Q: What is the target, and where does the antibody sit?

A: It is the Escherichia coli toxin CcdB. The site combines charged loops with hydrophobic strand and helix residues. All structures and binding outcomes here are computed, not measured.

Q: The target sequence is: MQFKVYTYKRESRYRLFVDVQSDIIDTPGRRMVIPLASARLLSDKVSRELYPVVHIGDESWRMMTTDMASVPVSVIGEEVADLSHRENDIKNAINLMFWGI

The starting antibody Fv, numbered sequentially along each chain, is: VH: QVQLVESGGGVVQPGRSLRLSCAASGFTVSSSDMHWVRQAPGKGLEWVAVISYNGLIKYSVDSVKGRFTISRDNSKNTLFLQMNSLRAEDTAVYYCAKGLGEFWFYPSMGVWGQGTTVTVSS VL: QSVLTQPPSVSAAPGQKVTISCSGSSSKTFSYGASWYQQLPGTAPKLLIYDSDERPSGIPDRFSGSKSGTSTTLGITGLQTGDEADYYCGTSDSGGWGQVFGGGTKLTVL

Predicted structure:
Amino acid sequence: MQFKVYTYKRESRYRLFVDVQSDIIDTPGRRMVIPLASARLLSDKVSRELYPVVHIGDESWRMMTTDMASVPVSVIGEEVADLSHRENDIKNAINLMFWGI
Amino acid sequence: QVQLVESGGGVVQPGRSLRLSCAASGFTVSSSDMHWVRQAPGKGLEWVAVISYNGLIKYSVDSVKGRFTISRDNSKNTLFLQMNSLRAEDTAVYYCAKGLGEFWFYPSMGVWGQGTTVTVSS
Amino acid sequence: QSVLTQPPSVSAAPGQKVTISCSGSSSKTFSYGASWYQQLPGTAPKLLIYDSDERPSGIPDRFSGSKSGTSTTLGITGLQTGDEADYYCGTSDSGGWGQVFGGGTKLTVL
Repeated sequence: MQFKVYTYKRESRYRLFVDVQSDIIDTPGRRMVIPLASARLLSDKVSRELYPVVHIGDESWRMMTTDMASVPVSVIGEEVADLSHRENDIKNAINLMFWGI
Repeated sequence: QVQLVESGGGVVQPGRSLRLSCAASGFTVSSSDMHWVRQAPGKGLEWVAVISYNGLIKYSVDSVKGRFTISRDNSKNTLFLQMNSLRAEDTAVYYCAKGLGEFWFYPSMGVWGQGTTVTVSS
Repeated sequence: QSVLTQPPSVSAAPGQKVTISCSGSSSKTFSYGASWYQQLPGTAPKLLIYDSDERPSGIPDRFSGSKSGTSTTLGITGLQTGDEADYYCGTSDSGGWGQVFGGGTKLTVL
């Protein structure tokens, strides 16, 4: 579901990812997602507008917007968070990636 | 054919610096995550550092944090490890390795160089 | 906490089957997959198994991997003298970007 954060069932560099696809858009068997990386892995000079900082539990994560991908639903694991309160920041990052604004 | 060739190893005194190079061929270094792994004489493998394909993520083992810096030069298709403040415990064969798979799947290291030897002694 | 424990050595005769175990500290240790590497004497490591049970191209099917509970296992059937090597298990750390290796297992073919 859009803005829900999930674990990954397969070997991956990323542990978590957020579903960013609208729930109205039907793509049987696949979802568009943005992976999350621990914020400590990135320099503080990396744009927060393009790579938003989000909080899950006691930890800070960066949305790796330029690594957005379509993934099979079969590899989507457990829901661990909901980022719908960050909708505007997520939309702004996606718009910045595609449109430069 | 995918190939990795390390260079820049040598014998140095504690506290000195070395820069290791890893020349890649058969693929573009910016298309994969790239790693450094070391092996002390008679010991097992120890992962040292990674740089993500897009260069946004750089991460290293705690024992080298603040001393070692992973980097690359895409125009030369070359990975680097800058090693500062070298200690005797950094003595090892240093391998560069290419992440398996494309994109962000399969973090296992599929292609390895032959290694370059670093000896840190008084 | 990514301590991976392997037996220091194993041995078996040519043609036999051998298994090498790798134990983690919790059921989550291998949640994101396990890998196995072969290191022949005087050479660089070579990837044998990724994602717990997948083989890279060029690795014969007599090498197999599995995961159960807190452990992962490398199986080698039809053992050959050329299989005499050190074998390392590996996994990603809790952040996903570091790698952790086991201490290695020396396989002797008698």

In CDR-H3, heavy-chain W104 covers a hydrophobic target patch including Y14, P35 and A69, while heavy-chain P107 lies against target E11 to R13. Are W104F and P107A together a gain-of-affinity change?

A: Yes, predicted affinity improves slightly. This variant becomes the reference, the running best on which mutations are built and judged. Heavy-chain F104 touches only target A69, and the new alanine's backbone hydrogen-bonds to target E11. Neither mutation can be credited alone.

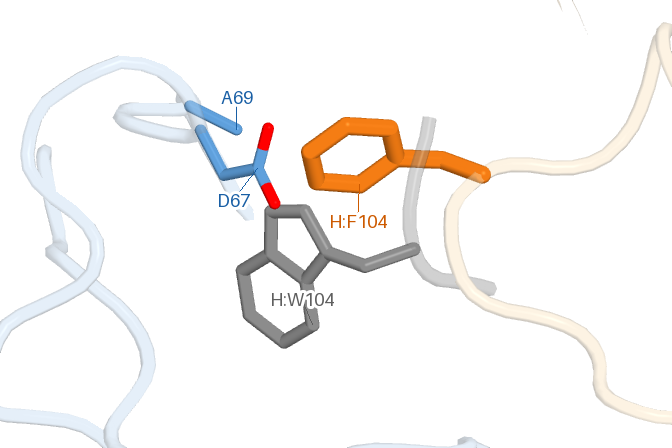
Heavy-chain W104F near target D67 and A69, with the old side chain gray, the new orange and target residues blue. Throughout, dashed lines are the polar contacts of just the one model drawn; the text goes by what most predictions agree on, which may be fewer bonds.

Q: Heavy-chain E102 has no steady contact, and light-chain G95 grazes target R13, R15 and R40. Would E102D with G95L hurt the antibody's grip?

A: No, the modelled grip improves, and both are kept. The aspartate brushes target R13, while the leucine extends to target S38 and L41. Either light contact might help.

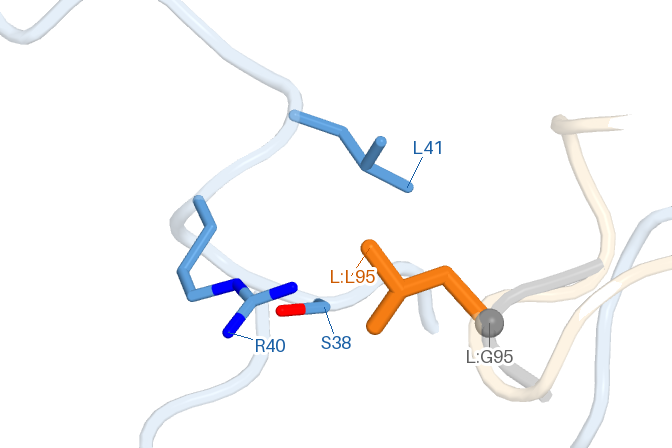
Light-chain G95L beside target S38, R40 and L41.

Q: Heavy-chain L100 lacks a steady partner, and heavy-chain F105 rests on target Y8 and R10. Does L100R with F105E favour or disfavour binding?

A: Neither, by prediction, so the reference stays. Both new residues only skim the target. Heavy-chain F103 settles onto target Y14, P35 and D67, perhaps offsetting the lost packing.

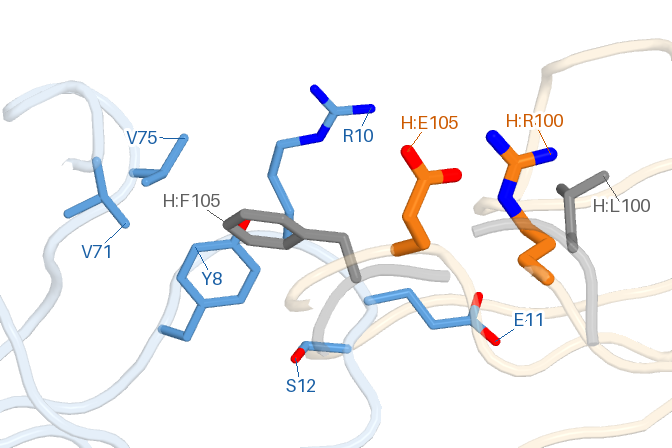
Heavy-chain F105E and L100R with target Y8, R10, E11 and S12.

Q: Heavy-chain D33 forms a salt bridge with target R13, and heavy-chain F104 now spans the hydrophobic patch. Tell me if D33W with F104N compromises binding.

A: Yes, predicted binding suffers greatly, and both are dropped. The tryptophan touches target R13 without pairing its charge, and the asparagine hydrogen-bonds to target D67 but covers less of the patch. Either loss could be responsible.

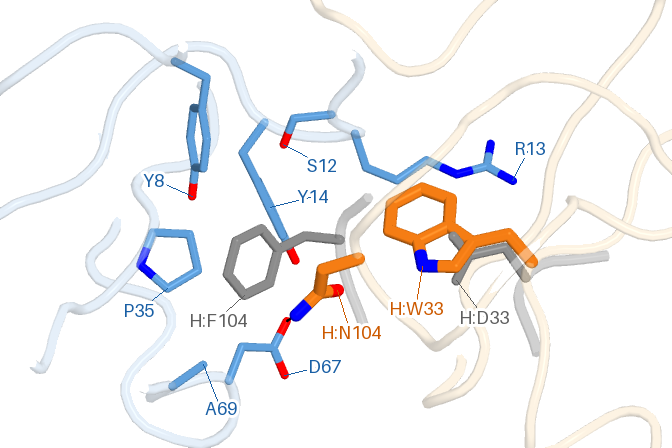
Heavy-chain F104N and D33W with target R13, Y14, P35 and D67.

Q: Heavy-chain F105 still meets target Y8 and R10, and light-chain L95 brushes the surface around target L41. Does F105E with L95G gain affinity?

A: No, computed affinity falls, and neither is kept. The glutamate pairs with target R10, but light-chain D51 loses its own bridge there, and the glycine reaches less of the target. Since F105E was tolerated alongside L100R, losing the leucine may matter.

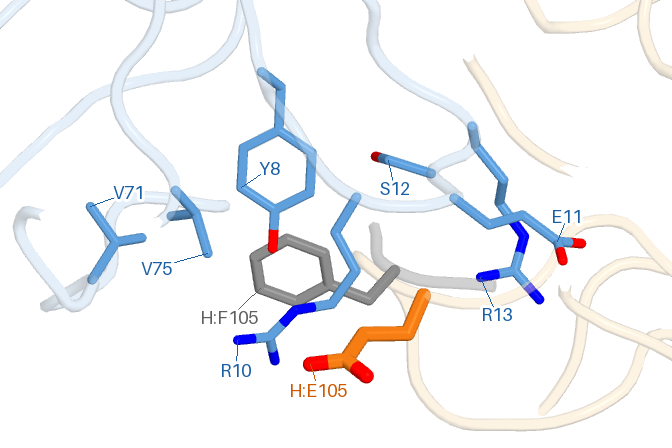
Heavy-chain F105E near target Y8, R10 and R13.

Q: Heavy-chain F104 covers the patch, and light-chain W97 contacts target R13, Y14 and L41. Would F104T with W97I weaken the hold?

A: No, it should improve slightly, giving a new reference. The threonine's backbone bonds to target R13, and the isoleucine retains only target L41. Heavy-chain F105 now occupies the patch and bonds to target R13 through its backbone, which may compensate.

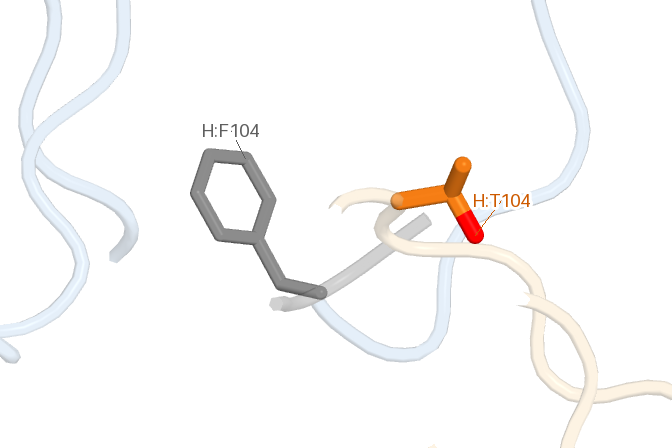
Heavy-chain F104T, with the old antibody overlaid on the new pose.

Q: Heavy-chain T104 has just that backbone bond. Does T104W favour or disfavour binding?

A: It disfavours binding in the model, so threonine stays. Tryptophan fills the patch, but heavy-chain F105 loses its bonds to target R13. The neighbours may compete for one surface.

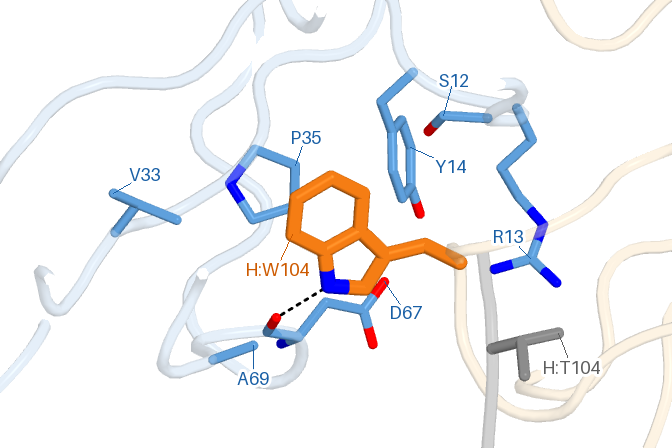
Heavy-chain T104W with target R13, Y14, P35 and A69.

Q: Heavy-chain F105 sits against target S12, Y14, F17, P35 and A69. Tell me if F105N compromises binding.

A: Yes, the predicted loss is large, so phenylalanine remains. Asparagine hydrogen-bonds to target Y8 but abandons the hydrophobic contacts. With threonine next door, this ring apparently matters more than it did earlier.

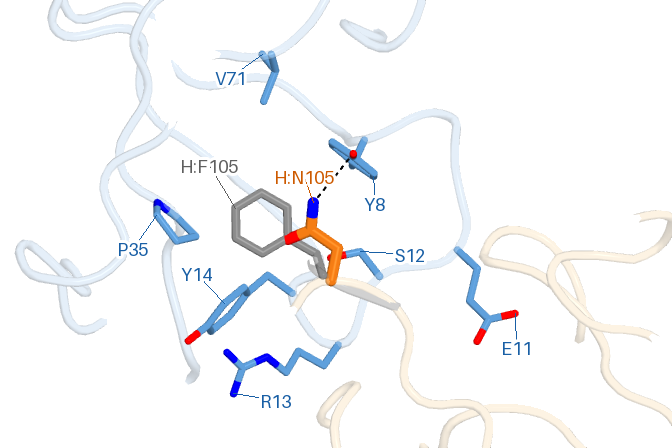
Heavy-chain F105N among target Y8, S12, Y14 and P35.

Q: Light-chain I97 touches only target L41. Is I97Y a gain-of-affinity mutation?

A: Yes, predicted affinity improves, and it joins the reference. Tyrosine lies against target R13, Y14 and L41 and hydrogen-bonds to the first two. A ring bearing a hydroxyl seems suited to this partly polar surface.

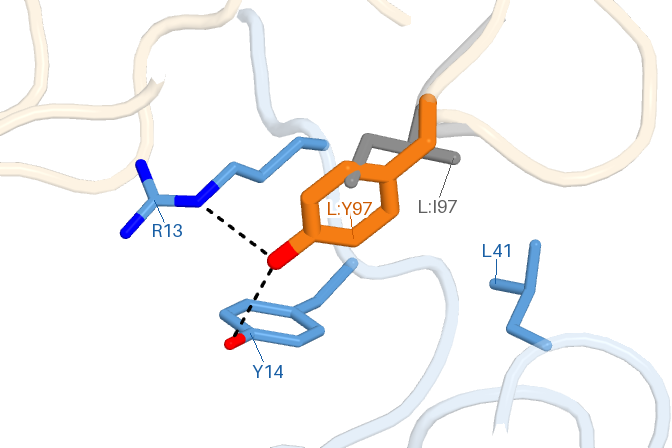
Light-chain I97Y with target R13, Y14 and L41.

Q: Light-chain Y32 contacts target Y8 and R15. Would Y32S loosen the grip?

A: No, binding is expected to hold steady, and the reference is unchanged. Serine also hydrogen-bonds to target R15, suggesting the ring is dispensable.

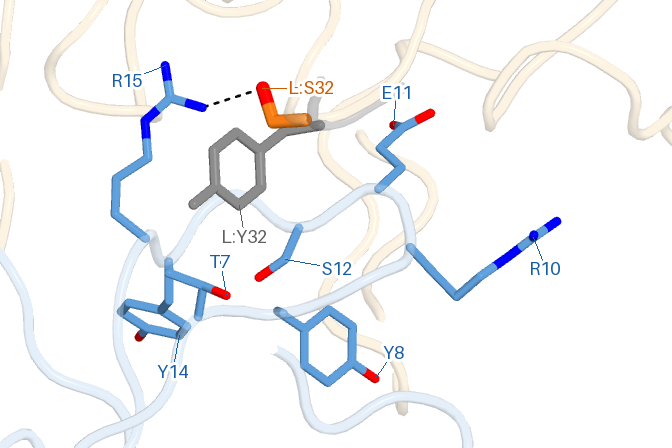
Light-chain Y32S near target Y8 and R15.

Q: Heavy-chain Y59, in CDR-H2, leans on target L41. Does Y59L favour or disfavour binding?

A: It disfavours modelled binding and is discarded. Leucine touches the same residue, so the contacts don't explain the loss.

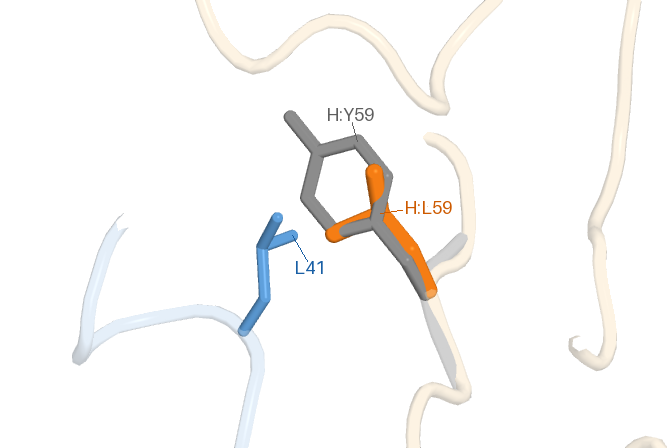
Heavy-chain Y59L beside target L41.

Q: In the same loop, heavy-chain Y53 presses against target D67 and hydrogen-bonds to it. Does Y53H compromise binding?

A: It doesn't; predicted binding strengthens slightly, and histidine is kept. The bond survives, and heavy-chain L56 gains contact with target M64. Perhaps the smaller ring lets the loop sit better.

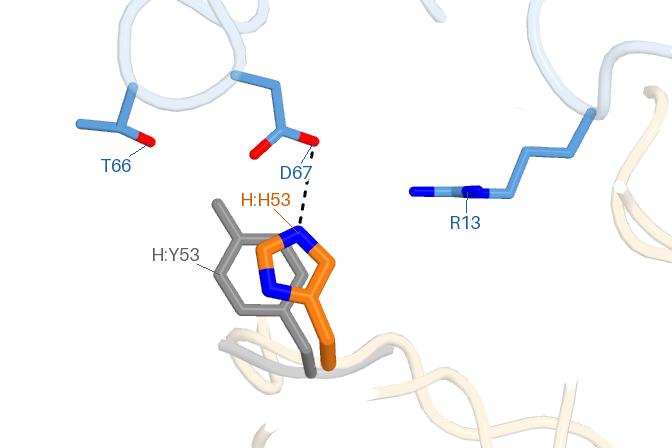
Heavy-chain Y53H with target R13, T66 and D67.

Q: Given that bond from heavy-chain H53 to target D67, is H53N a gain-of-affinity mutation?

A: No, computed affinity drops, so histidine stays. Asparagine only grazes target R13 and D67, probably being too short to hold the bond.

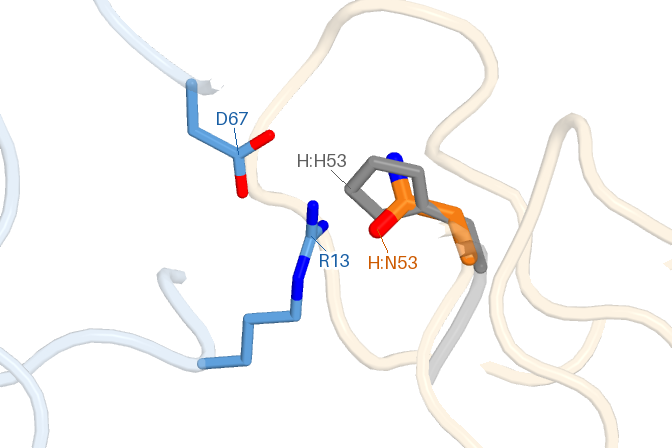
Heavy-chain H53N near target R13 and D67.

Q: Heavy-chain H53 bonds to target D67, while heavy-chain Y106 bonds to target R10 and touches target E11. Would H53Y with Y106F hurt the grip?

A: Yes, modelled binding weakens, and both are dropped. The restored tyrosine still bonds to target D67, while phenylalanine touches target R10 without a hydrogen bond. The missing hydroxyl may add to the cost of undoing Y53H.

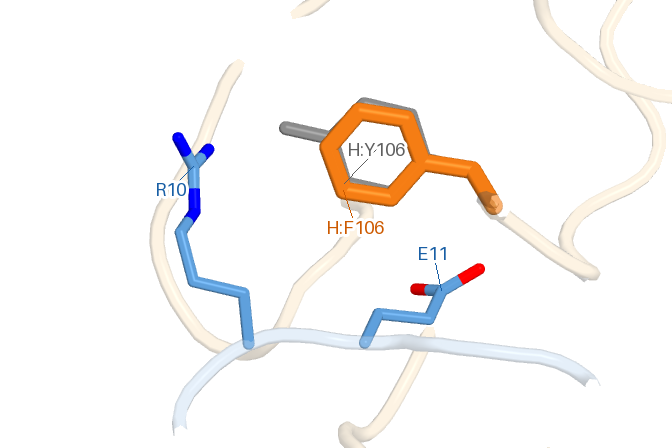
Heavy-chain Y106F beside target R10 and E11.

Q: Heavy-chain S108 hydrogen-bonds to target E11 through both backbone and side chain. Does S108H favour or disfavour binding?

A: It strongly disfavours predicted binding, so serine stays. Histidine keeps a side-chain bond but loses the backbone one, and heavy-chain F105 leaves target F17 and A69. The extra bulk probably displaces the loop.

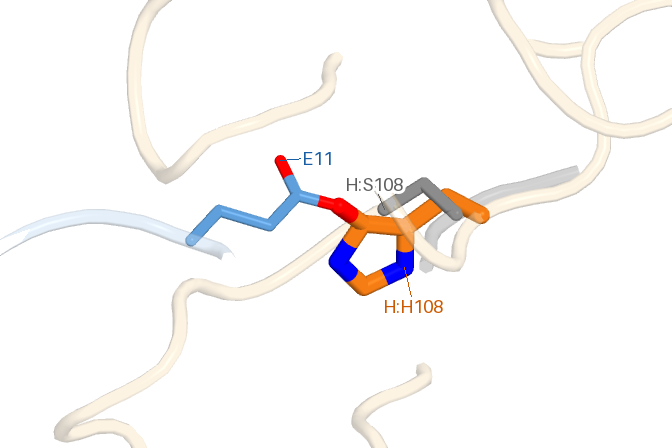
Heavy-chain S108H beside target E11.

Q: Which design comes out best?

A: The one with heavy-chain Y53H, E102D, F104T (originally W104) and P107A, plus light-chain G95L and I97Y (originally W97). It is predicted to bind far better than the start, with a confidently modelled interface. Its sequence is: VH: QVQLVESGGGVVQPGRSLRLSCAASGFTVSSSDMHWVRQAPGKGLEWVAVISHNGLIKYSVDSVKGRFTISRDNSKNTLFLQMNSLRAEDTAVYYCAKGLGDFTFYASMGVWGQGTTVTVSS VL: QSVLTQPPSVSAAPGQKVTISCSGSSSKTFSYGASWYQQLPGTAPKLLIYDSDERPSGIPDRFSGSKSGTSTTLGITGLQTGDEADYYCGTSDSLGYGQVFGGGTKLTVL

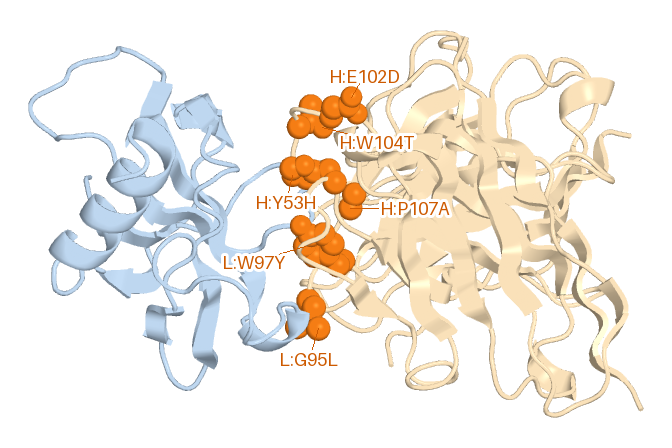
The final complex, with the target pale blue, the antibody pale orange and mutated side chains as orange spheres.

Q: What does this target want from a binder?

A: The predictions favour phenylalanine at heavy-chain 105 on the hydrophobic patch, with a small neighbour at 104. They prefer tyrosine at light-chain 97 and heavy-chain 59, both against target L41, and histidine at heavy-chain 53 to reach target D67. The best model holds the target's R10 to R13 loop with salt bridges from heavy-chain D33 and light-chain D51, and hydrogen bonds from heavy-chain Y106 and S108, though only S108 is tested alone. On the heavy chain, the predictions argue against crowding 104 or 108, shortening the donor at 53, or making 105 polar once it covers the patch.